# Minibinder swaps against a Xenorhabdus Thoeris anti-defense 2-like domain-containing protein

Target sequence: MSEISKPENMNASLKCPFNPDQYRDYGADIIVPAGSFAWALSKVYLGKQLYRNGWNAPKEHMRLAYESVANNSEGNGDGPAYIEKSDQDGYWFPWKPTQEDLMACDWKLL

Starting binder: MSRRRRREEKFDEALFDKIMSEVAALMGKAKSPEDKEYLANVIIAIKAVFEQLKRLREEERRR

This is the structural model for those sequences.
């Protein structure tokens, strides 16, 4: 009764429609759901900046960054890669995803 | 001015390994089977993305 009076399909609306069979055996043109964290990772490795709806965009976004290691590297001035996120004051911090971030399907390009 | 296309060759597998470790840890903490299954799908998708990016980089390097 309540399911009919509240026809909510909360799982389908809130989560990305992953289809893992499309990824496991195919290496060429793998398409992950747009808005998923995996999709966001693919964009950040291409140099894009991303955010979620709950972030105070454009101030808060994530991007790929490199540590500054000029003296002990091969002389390119680039250190190891990491993901950083800005806060609403414009400061950048090394960032790791929460469970909510990993499960989100509202990732957007800035 | 020219920064070397080595940035693409420095595509850091260690960063992917760290991300995969963090997702696996969060999957182990998830309480509901539905969340664990969803995070497992996230892991599969992340791995697929990494394999695709690695392959594209290898194809560019070879050209």
């Amino acid at each position: 009764m309540s399911e009919i009076s509240k026809p909510e399909n909360m799982n389908a609306s809130l989560k990305c429609p992953f289809n893992p069979d499309q990824y496991r055996d195919y290496g060429a043109d793998i398409i992950v759901p747009a808005g998923s964290f995996a999709w966001a990772l693919s964009k950040v490795y291409l140099g894009k900046q991303l955010y979620r709806n709950g972030w105070n965009a454009p101030k808060e976004h994530m991007r790929l960054a490199y540590e500054s290691v000029a003296n002990n590297s091969e002389g390119n001035g680039d250190g190891p890669a990491y993901i950083e996120k800005s806060d609403q004051d414009g400061y950048w911090f090394p960032w790791k995803p929460t469970q909510e971030d990993l499960m989100a399907c509202d990732w957007k390009l800035l | 001015m020219s920064r070397r296309r080595r940035r693409e060759e420095k595509f850091d597998e260690a960063l992917f390994d760290k991300i995969m470790s963090e997702v696996a840890a969060l999957m182990g903490k998830a309480k509901s089977p539905e969340d664990k299954e969803y995070l497992a799908n996230v892991i599969i998708a992340i791995k697929a993305v990494f394999e695709q990016l690695k392959r594209l980089r290898e194809e560019e390097r070879r050209r």

All structures and binding outcomes here are computed predictions, not assay measurements.

## Glu22Ile

Should Glu22Ile go into the affinity-maturation round?

Result: Optional; predicted binding is about the same. Glutamate and isoleucine both rest against the target's Lys96 from the binder's first helix, so this contact seems not to need a negative charge. The starting binder remains the running best.

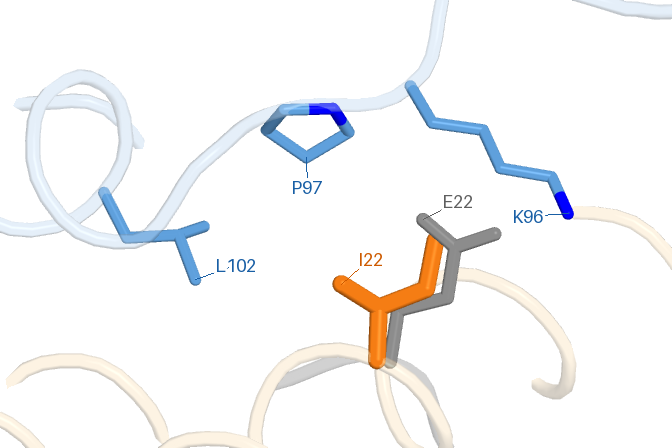
Glu22Ile near target Lys96, Pro97 and Leu102, with the old side chain gray, the new one orange and target residues blue. The close-ups each come from a single predicted structure, whose polar contacts are dashed; a bond that most other predictions lack is treated as absent in the text.

## Tyr38Ala/Ile46His

Is Tyr38Ala/Ile46His a gain or a loss for binding?

Result: A large predicted loss, with no reliable placement on the target. On the binder's second helix, Tyr38 lay against target Lys15, Phe18 and Met103 and hydrogen-bonded to the backbone of Cys16 and Met103. Ile46 met the target's nonpolar Phe37, Ala38 and Leu41. Removing the ring or putting polar histidine into that greasy patch could be responsible. Neither swap is kept.

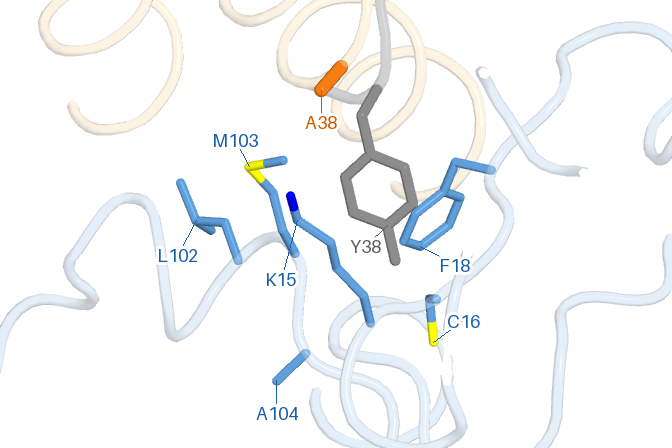
Tyr38Ala near target Lys15, Cys16, Phe18 and Met103.

## Glu22Lys/Tyr38His

What's the binding verdict on Glu22Lys/Tyr38His?

Result: Unfavorable; predicted binding is far weaker, and the model settles on no trustworthy arrangement. Lysine brings a positive charge beside target Lys96, while histidine may be too short for tyrosine's backbone hydrogen bonds. Their effects cannot be separated, and both are dropped.

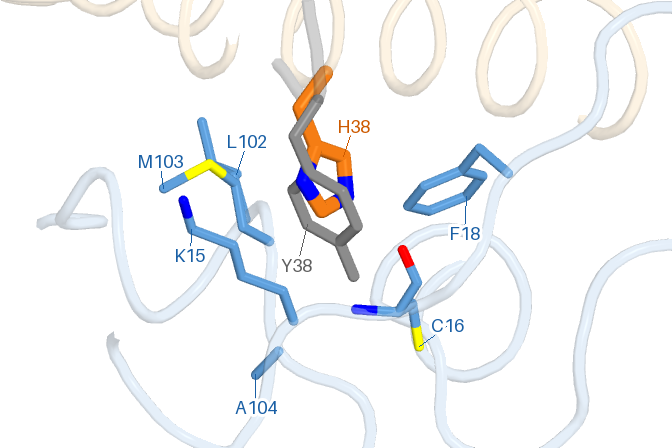
Tyr38His near target Lys15, Cys16, Phe18 and Met103.

## Phe16Ile/Tyr38Gln/Arg55His

Any binding benefit from Phe16Ile/Tyr38Gln/Arg55His?

Result: No predicted benefit, no harm. Ile16 keeps phenylalanine's contact with target Tyr45 and adds Leu41. Gln38 retains only target Met103, and His55 loses arginine's hydrogen bond to the target's Gly27 backbone. New contacts from binder Asp35 to target Gln99 and binder Val42 to target Leu102 may compensate. Tyr38 is thus replaceable in this combination, but the running best stays.

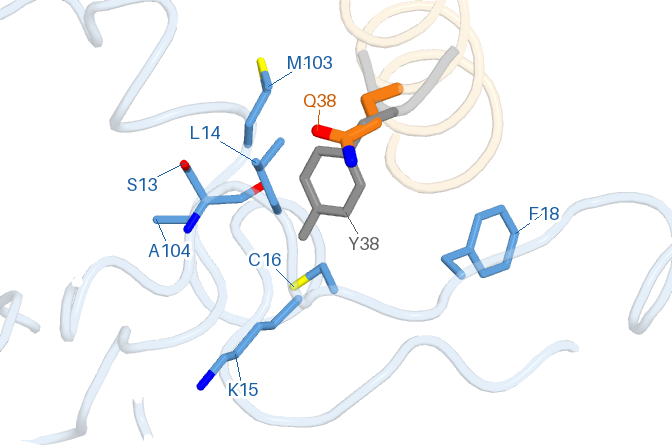
Tyr38Gln near target Lys15, Cys16, Phe18 and Met103.

## Leu15Phe

Should Leu15Phe go into the affinity-maturation round?

Result: Yes; it is predicted to boost binding. From the first helix, leucine touched target Tyr45, Ala81 and Tyr82. Phenylalanine keeps these and reaches Leu41, Leu64 and Ile83, suggesting that its ring fills a hydrophobic pocket more completely. Binder Asp12 and Asp35 also gain hydrogen bonds to target Tyr45 and Gln99, respectively. This design becomes the running best.

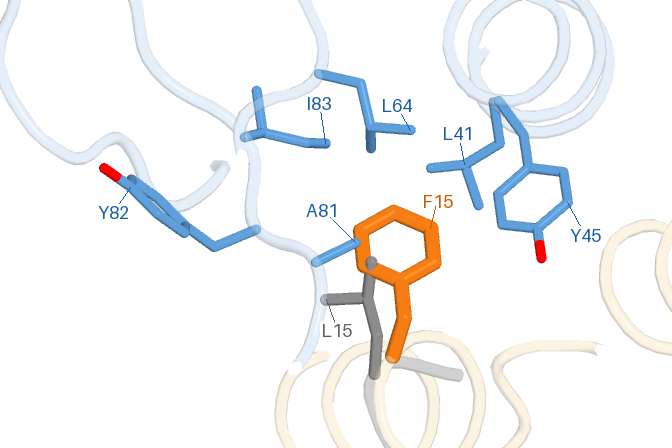
Leu15Phe among target Leu41, Tyr45, Leu64, Ala81, Tyr82 and Ile83.

## Phe16Val/Asp35Tyr/Gln52Met

Is Phe16Val/Asp35Tyr/Gln52Met a gain or a loss for binding?

Result: A large predicted loss, leaving the binder's position uncertain. Phe16 had leaned on target Tyr45, Asp35 had hydrogen-bonded to target Gln99 and touched Met103, and Gln52 had only grazed target Ala28. Bulky tyrosine may not fit where aspartate did, and valine offers less surface than phenylalanine, but no single cause is established. All three are discarded.

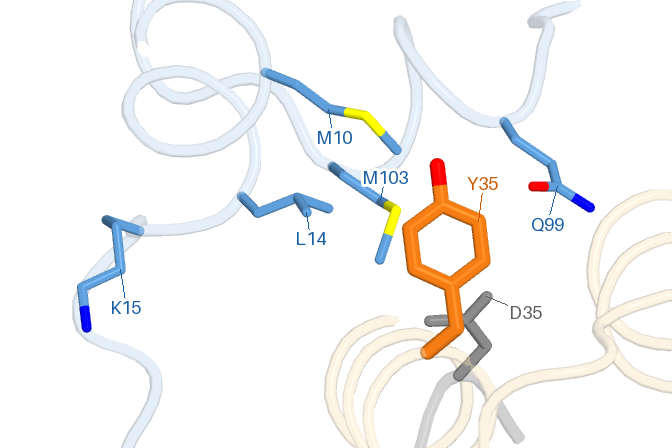
Asp35Tyr near target Lys15, Gln99 and Met103.

## Phe11Arg/Asp12Leu

What's the binding verdict on Phe11Arg/Asp12Leu?

Result: Favorable; predicted binding is stronger. Position 11 leaves target Tyr45 for Tyr66 and Ala81, and the arginine hydrogen-bonds to the backbone of Gly77 and Gly79. Its long, donor-rich side chain plausibly suits this loop's carbonyls. Leu12 gives up aspartate's hydrogen bonds to target Tyr45 and Ala81 but still lies against Tyr45. The pair shares the credit and joins the running best.

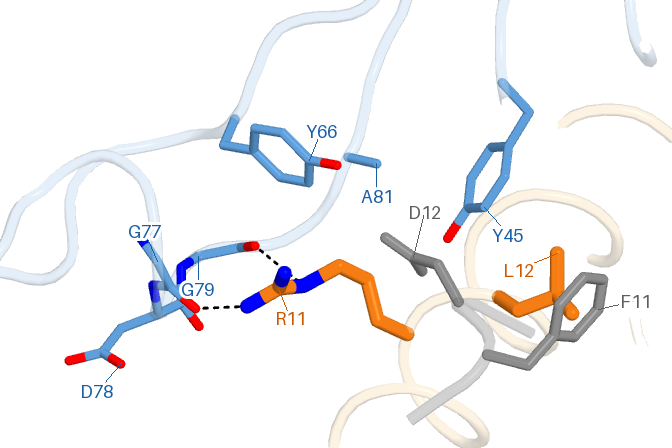
Phe11Arg/Asp12Leu near target Tyr45, Tyr66, Gly77, Gly79 and Ala81, with the old binder laid onto the new pose.

## Arg11His/Glu51Thr

Any binding benefit from Arg11His/Glu51Thr?

Result: None; it is a predicted liability. His11 hydrogen-bonds to the target's Asp78 backbone and touches Gly79 and Pro80, but loses arginine's contacts with Tyr66 and Ala81 and its bonds to Gly77 and Gly79. Position 51 has no stable target contact in either form, so histidine's shorter reach is the likelier, though unproven, cause. Neither swap is kept.

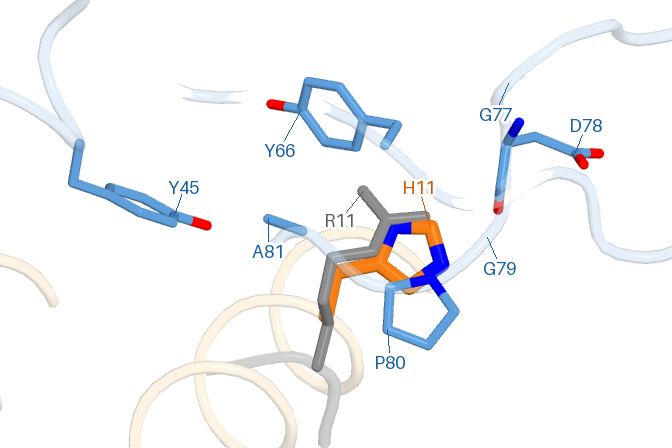
Arg11His near target Tyr66, Gly77, Asp78, Gly79, Pro80 and Ala81.

## Val23Ala/Asn41Arg/Gln52His

Should Val23Ala/Asn41Arg/Gln52His go into the affinity-maturation round?

Result: Yes; it is expected to boost binding. Ala23 loosens valine's contact with target Leu102, and Arg41 sits against target Phe18 as asparagine did. Where Gln52 only brushed target Ile30, histidine nestles against Asp25, Ala28, Asp29 and Ile30, hydrogen-bonding to Asp25 and the Ala28 backbone. Binder Arg55 gains a salt bridge to that same Asp25, while binder Ile44 and Leu56 reach target Pro20 and Ala28, respectively. Closer engagement of this loop may help, though no swap is isolated. All three enter the running best.

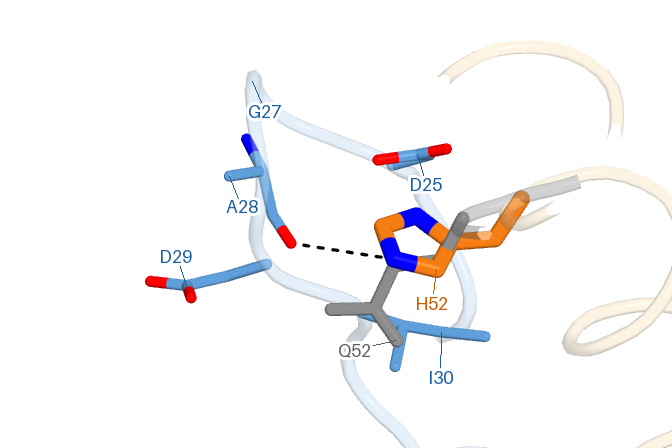
Gln52His near target Asp25, Ala28, Asp29 and Ile30.

## Leu39Ser

Is Leu39Ser a gain or a loss for binding?

Result: A predicted loss. From the second helix, leucine covered target Gln99, Leu102 and Met103, whereas small, polar serine makes no lasting contact. Uncovering this largely nonpolar patch probably costs binding. The hydrogen bonds from binder Asp35 to target Gln99 and binder His52 to target Asp25 also disappear. Leu39 stays.

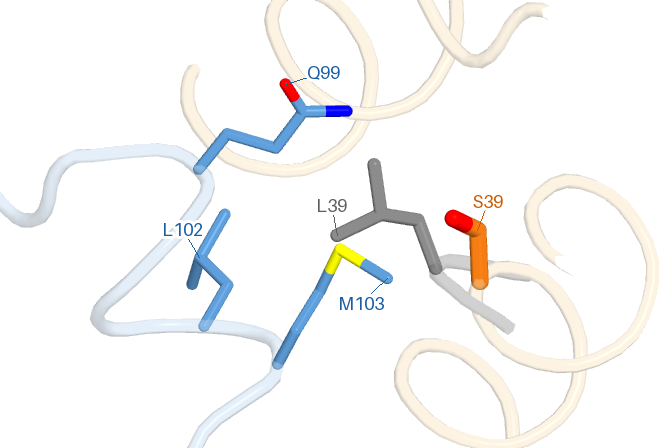
Leu39Ser near target Gln99, Leu102 and Met103.

## Phe15Gln/Leu26Thr/Ala30Met

What's the binding verdict on Phe15Gln/Leu26Thr/Ala30Met?

Result: Unfavorable; modelled binding is weaker. Gln15 keeps target Tyr45, Ala81 and Tyr82 but loses Leu41, Leu64 and Ile83. Thr26 trades target Thr98 for Gln99 while keeping Leu102. Met30, in the binder's connecting loop, presses on target Gln99 and Met103, where alanine only skimmed Gln99. A polar amide underfilling the hydrophobic pocket is a plausible cause, though not an isolated one. The running best is unchanged.

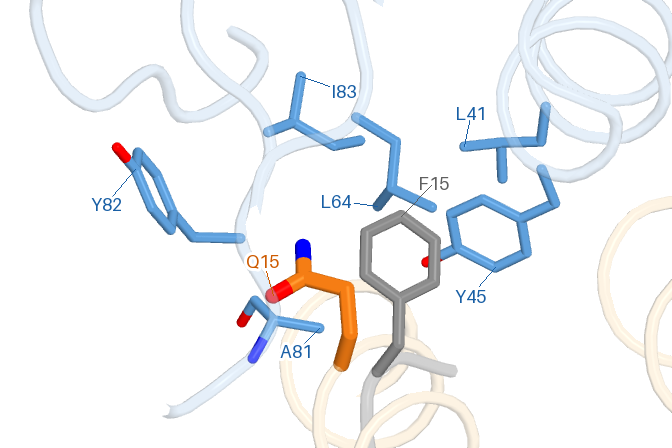
Phe15Gln among target Leu41, Tyr45, Leu64, Ala81, Tyr82 and Ile83.

## His52Asn

Any binding benefit from His52Asn?

Result: No predicted benefit, no harm. Asparagine keeps only target Ile30, giving up histidine's hydrogen bonds and its packing against Asp25, Ala28 and Asp29. Those contacts therefore seem dispensable, which cautions against crediting them for the earlier three-swap gain. His52 stays in the running best.

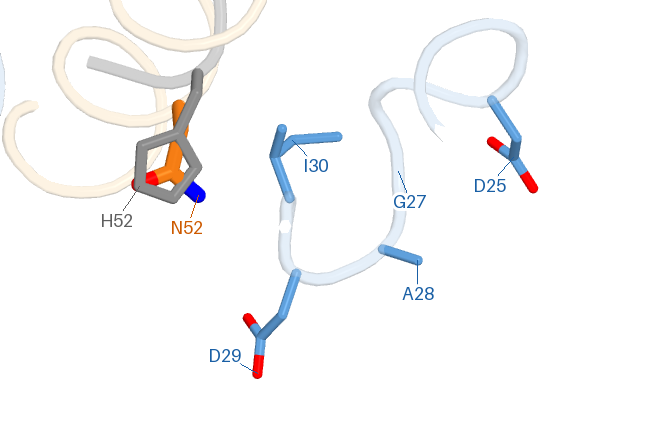
His52Asn near target Asp25, Ala28, Asp29 and Ile30.

## Glu34Asp

Should Glu34Asp go into the affinity-maturation round?

Result: Optional; predicted binding is essentially unaffected. Glutamate had no persistent target contact, and aspartate only just reaches the target's Lys15. Shortening a side chain at the edge of the interface while keeping its charge seems to matter little. The swap is not carried forward.

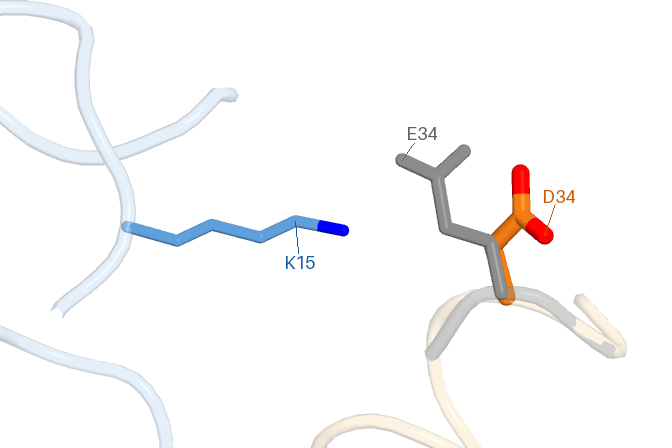
Glu34Asp near target Lys15.

## Arg11Ile/Phe15Trp/Ala30Asn

Is Arg11Ile/Phe15Trp/Ala30Asn a gain or a loss for binding?

Result: A large predicted loss. Ile11 still touches target Tyr66 and Ala81 but cannot make arginine's backbone hydrogen bonds, which in the running best go to Asp78 and Gly79. Trp15 gains target Val44 but loses Tyr45 and Tyr82, perhaps because the larger ring sits differently. Asn30 gains a hydrogen bond to target Gln99 as binder Asp35 loses its own. The blame cannot be divided, and none is kept.

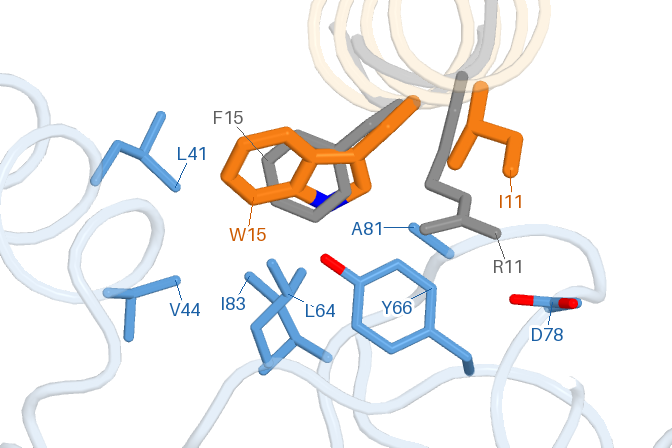
Phe15Trp and Arg11Ile near target Leu41, Val44, Leu64, Tyr66, Asp78, Ala81 and Ile83.

## Ala23Gly/Leu39Phe

What's the binding verdict on Ala23Gly/Leu39Phe?

Result: Unfavorable; computed binding is weaker. Gly23 grazes target Leu102 as alanine did, and Phe39 meets the same target Gln99, Leu102 and Met103 as leucine, so these contacts do not explain the drop. Glycine may destabilize the first helix, or the ring may disturb binder Asp35, which loses its hydrogen bond to Gln99. Both swaps are dropped.

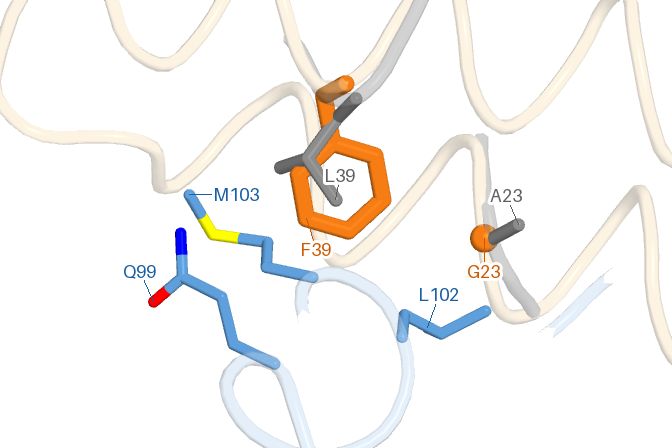
Leu39Phe and Ala23Gly near target Gln99, Leu102 and Met103.

## Ala45Val

Any binding benefit from Ala45Val?

Result: None; it is a predicted liability. On the second helix, alanine fits against target Phe18 and Tyr23. Valine keeps Phe18 and adds Val32 and Ala38 but loses Tyr23. Binder Val49 also loses target Val32, and binder His52 its hydrogen bond to target Asp25. The branched side chain may crowd a tight spot and shift the helix. Ala45 stays.

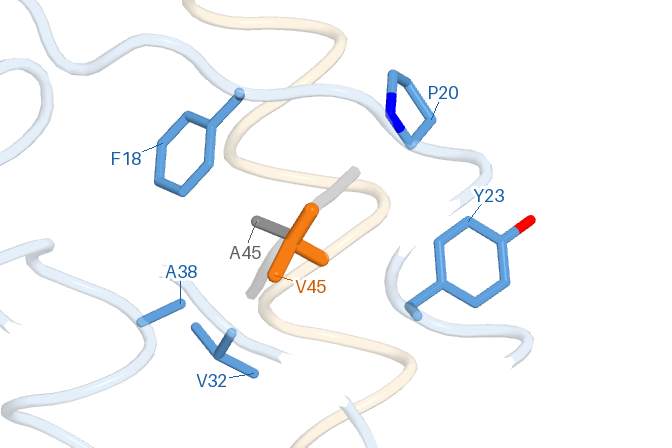
Ala45Val among target Phe18, Pro20, Tyr23, Val32 and Ala38.

## The overall best design

The best design carries Phe11Arg/Asp12Leu/Leu15Phe/Val23Ala/Asn41Arg/Gln52His. Its predicted binding is far better than the starting binder's, and its interface is modelled with confidence.

Final binder: MSRRRRREEKRLEAFFDKIMSEAAALMGKAKSPEDKEYLARVIIAIKAVFEHLKRLREEERRR

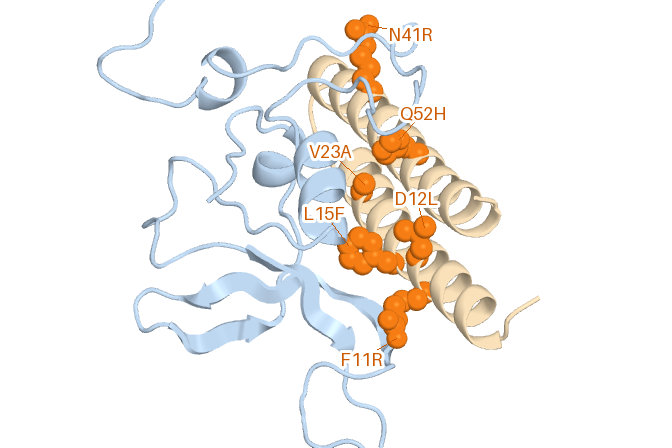
The whole final complex, with the target pale blue, the binder pale orange and side chains that differ from the start as orange spheres.

## What does this target want from a binder?

On the first helix, the predictions favor phenylalanine at binder position 15, filling the pocket lined by target Leu41, Tyr45, Leu64, Ala81, Tyr82 and Ile83. They also favor a long hydrogen-bond donor at 11, arginine reaching the target's Asp78 and Gly79 backbone, paired with leucine at 12 against target Tyr45.

On the second helix, they favor leucine at 39 over target Leu102 and Met103, and small alanine at 45 against target Phe18 and Tyr23. The best design also keeps binder Asp35 bonded to target Gln99, binder Tyr38 against target Phe18 and Met103, and nonpolar binder Ile46 against target Phe37, Ala38 and Leu41, though none is tested alone. Binder His52 and Arg55 meet the target's Asp25 loop, where asparagine at 52 does about as well. Isoleucine at 22 and aspartate at 34 are also tolerated.

The predictions argue most directly against serine at 39 and valine at 45. Other warnings come only from combined swaps: histidine or isoleucine at 11, glutamine or tryptophan at 15, lysine at 22, glycine at 23, tyrosine at 35, alanine or histidine at 38, phenylalanine at 39 and histidine at 46.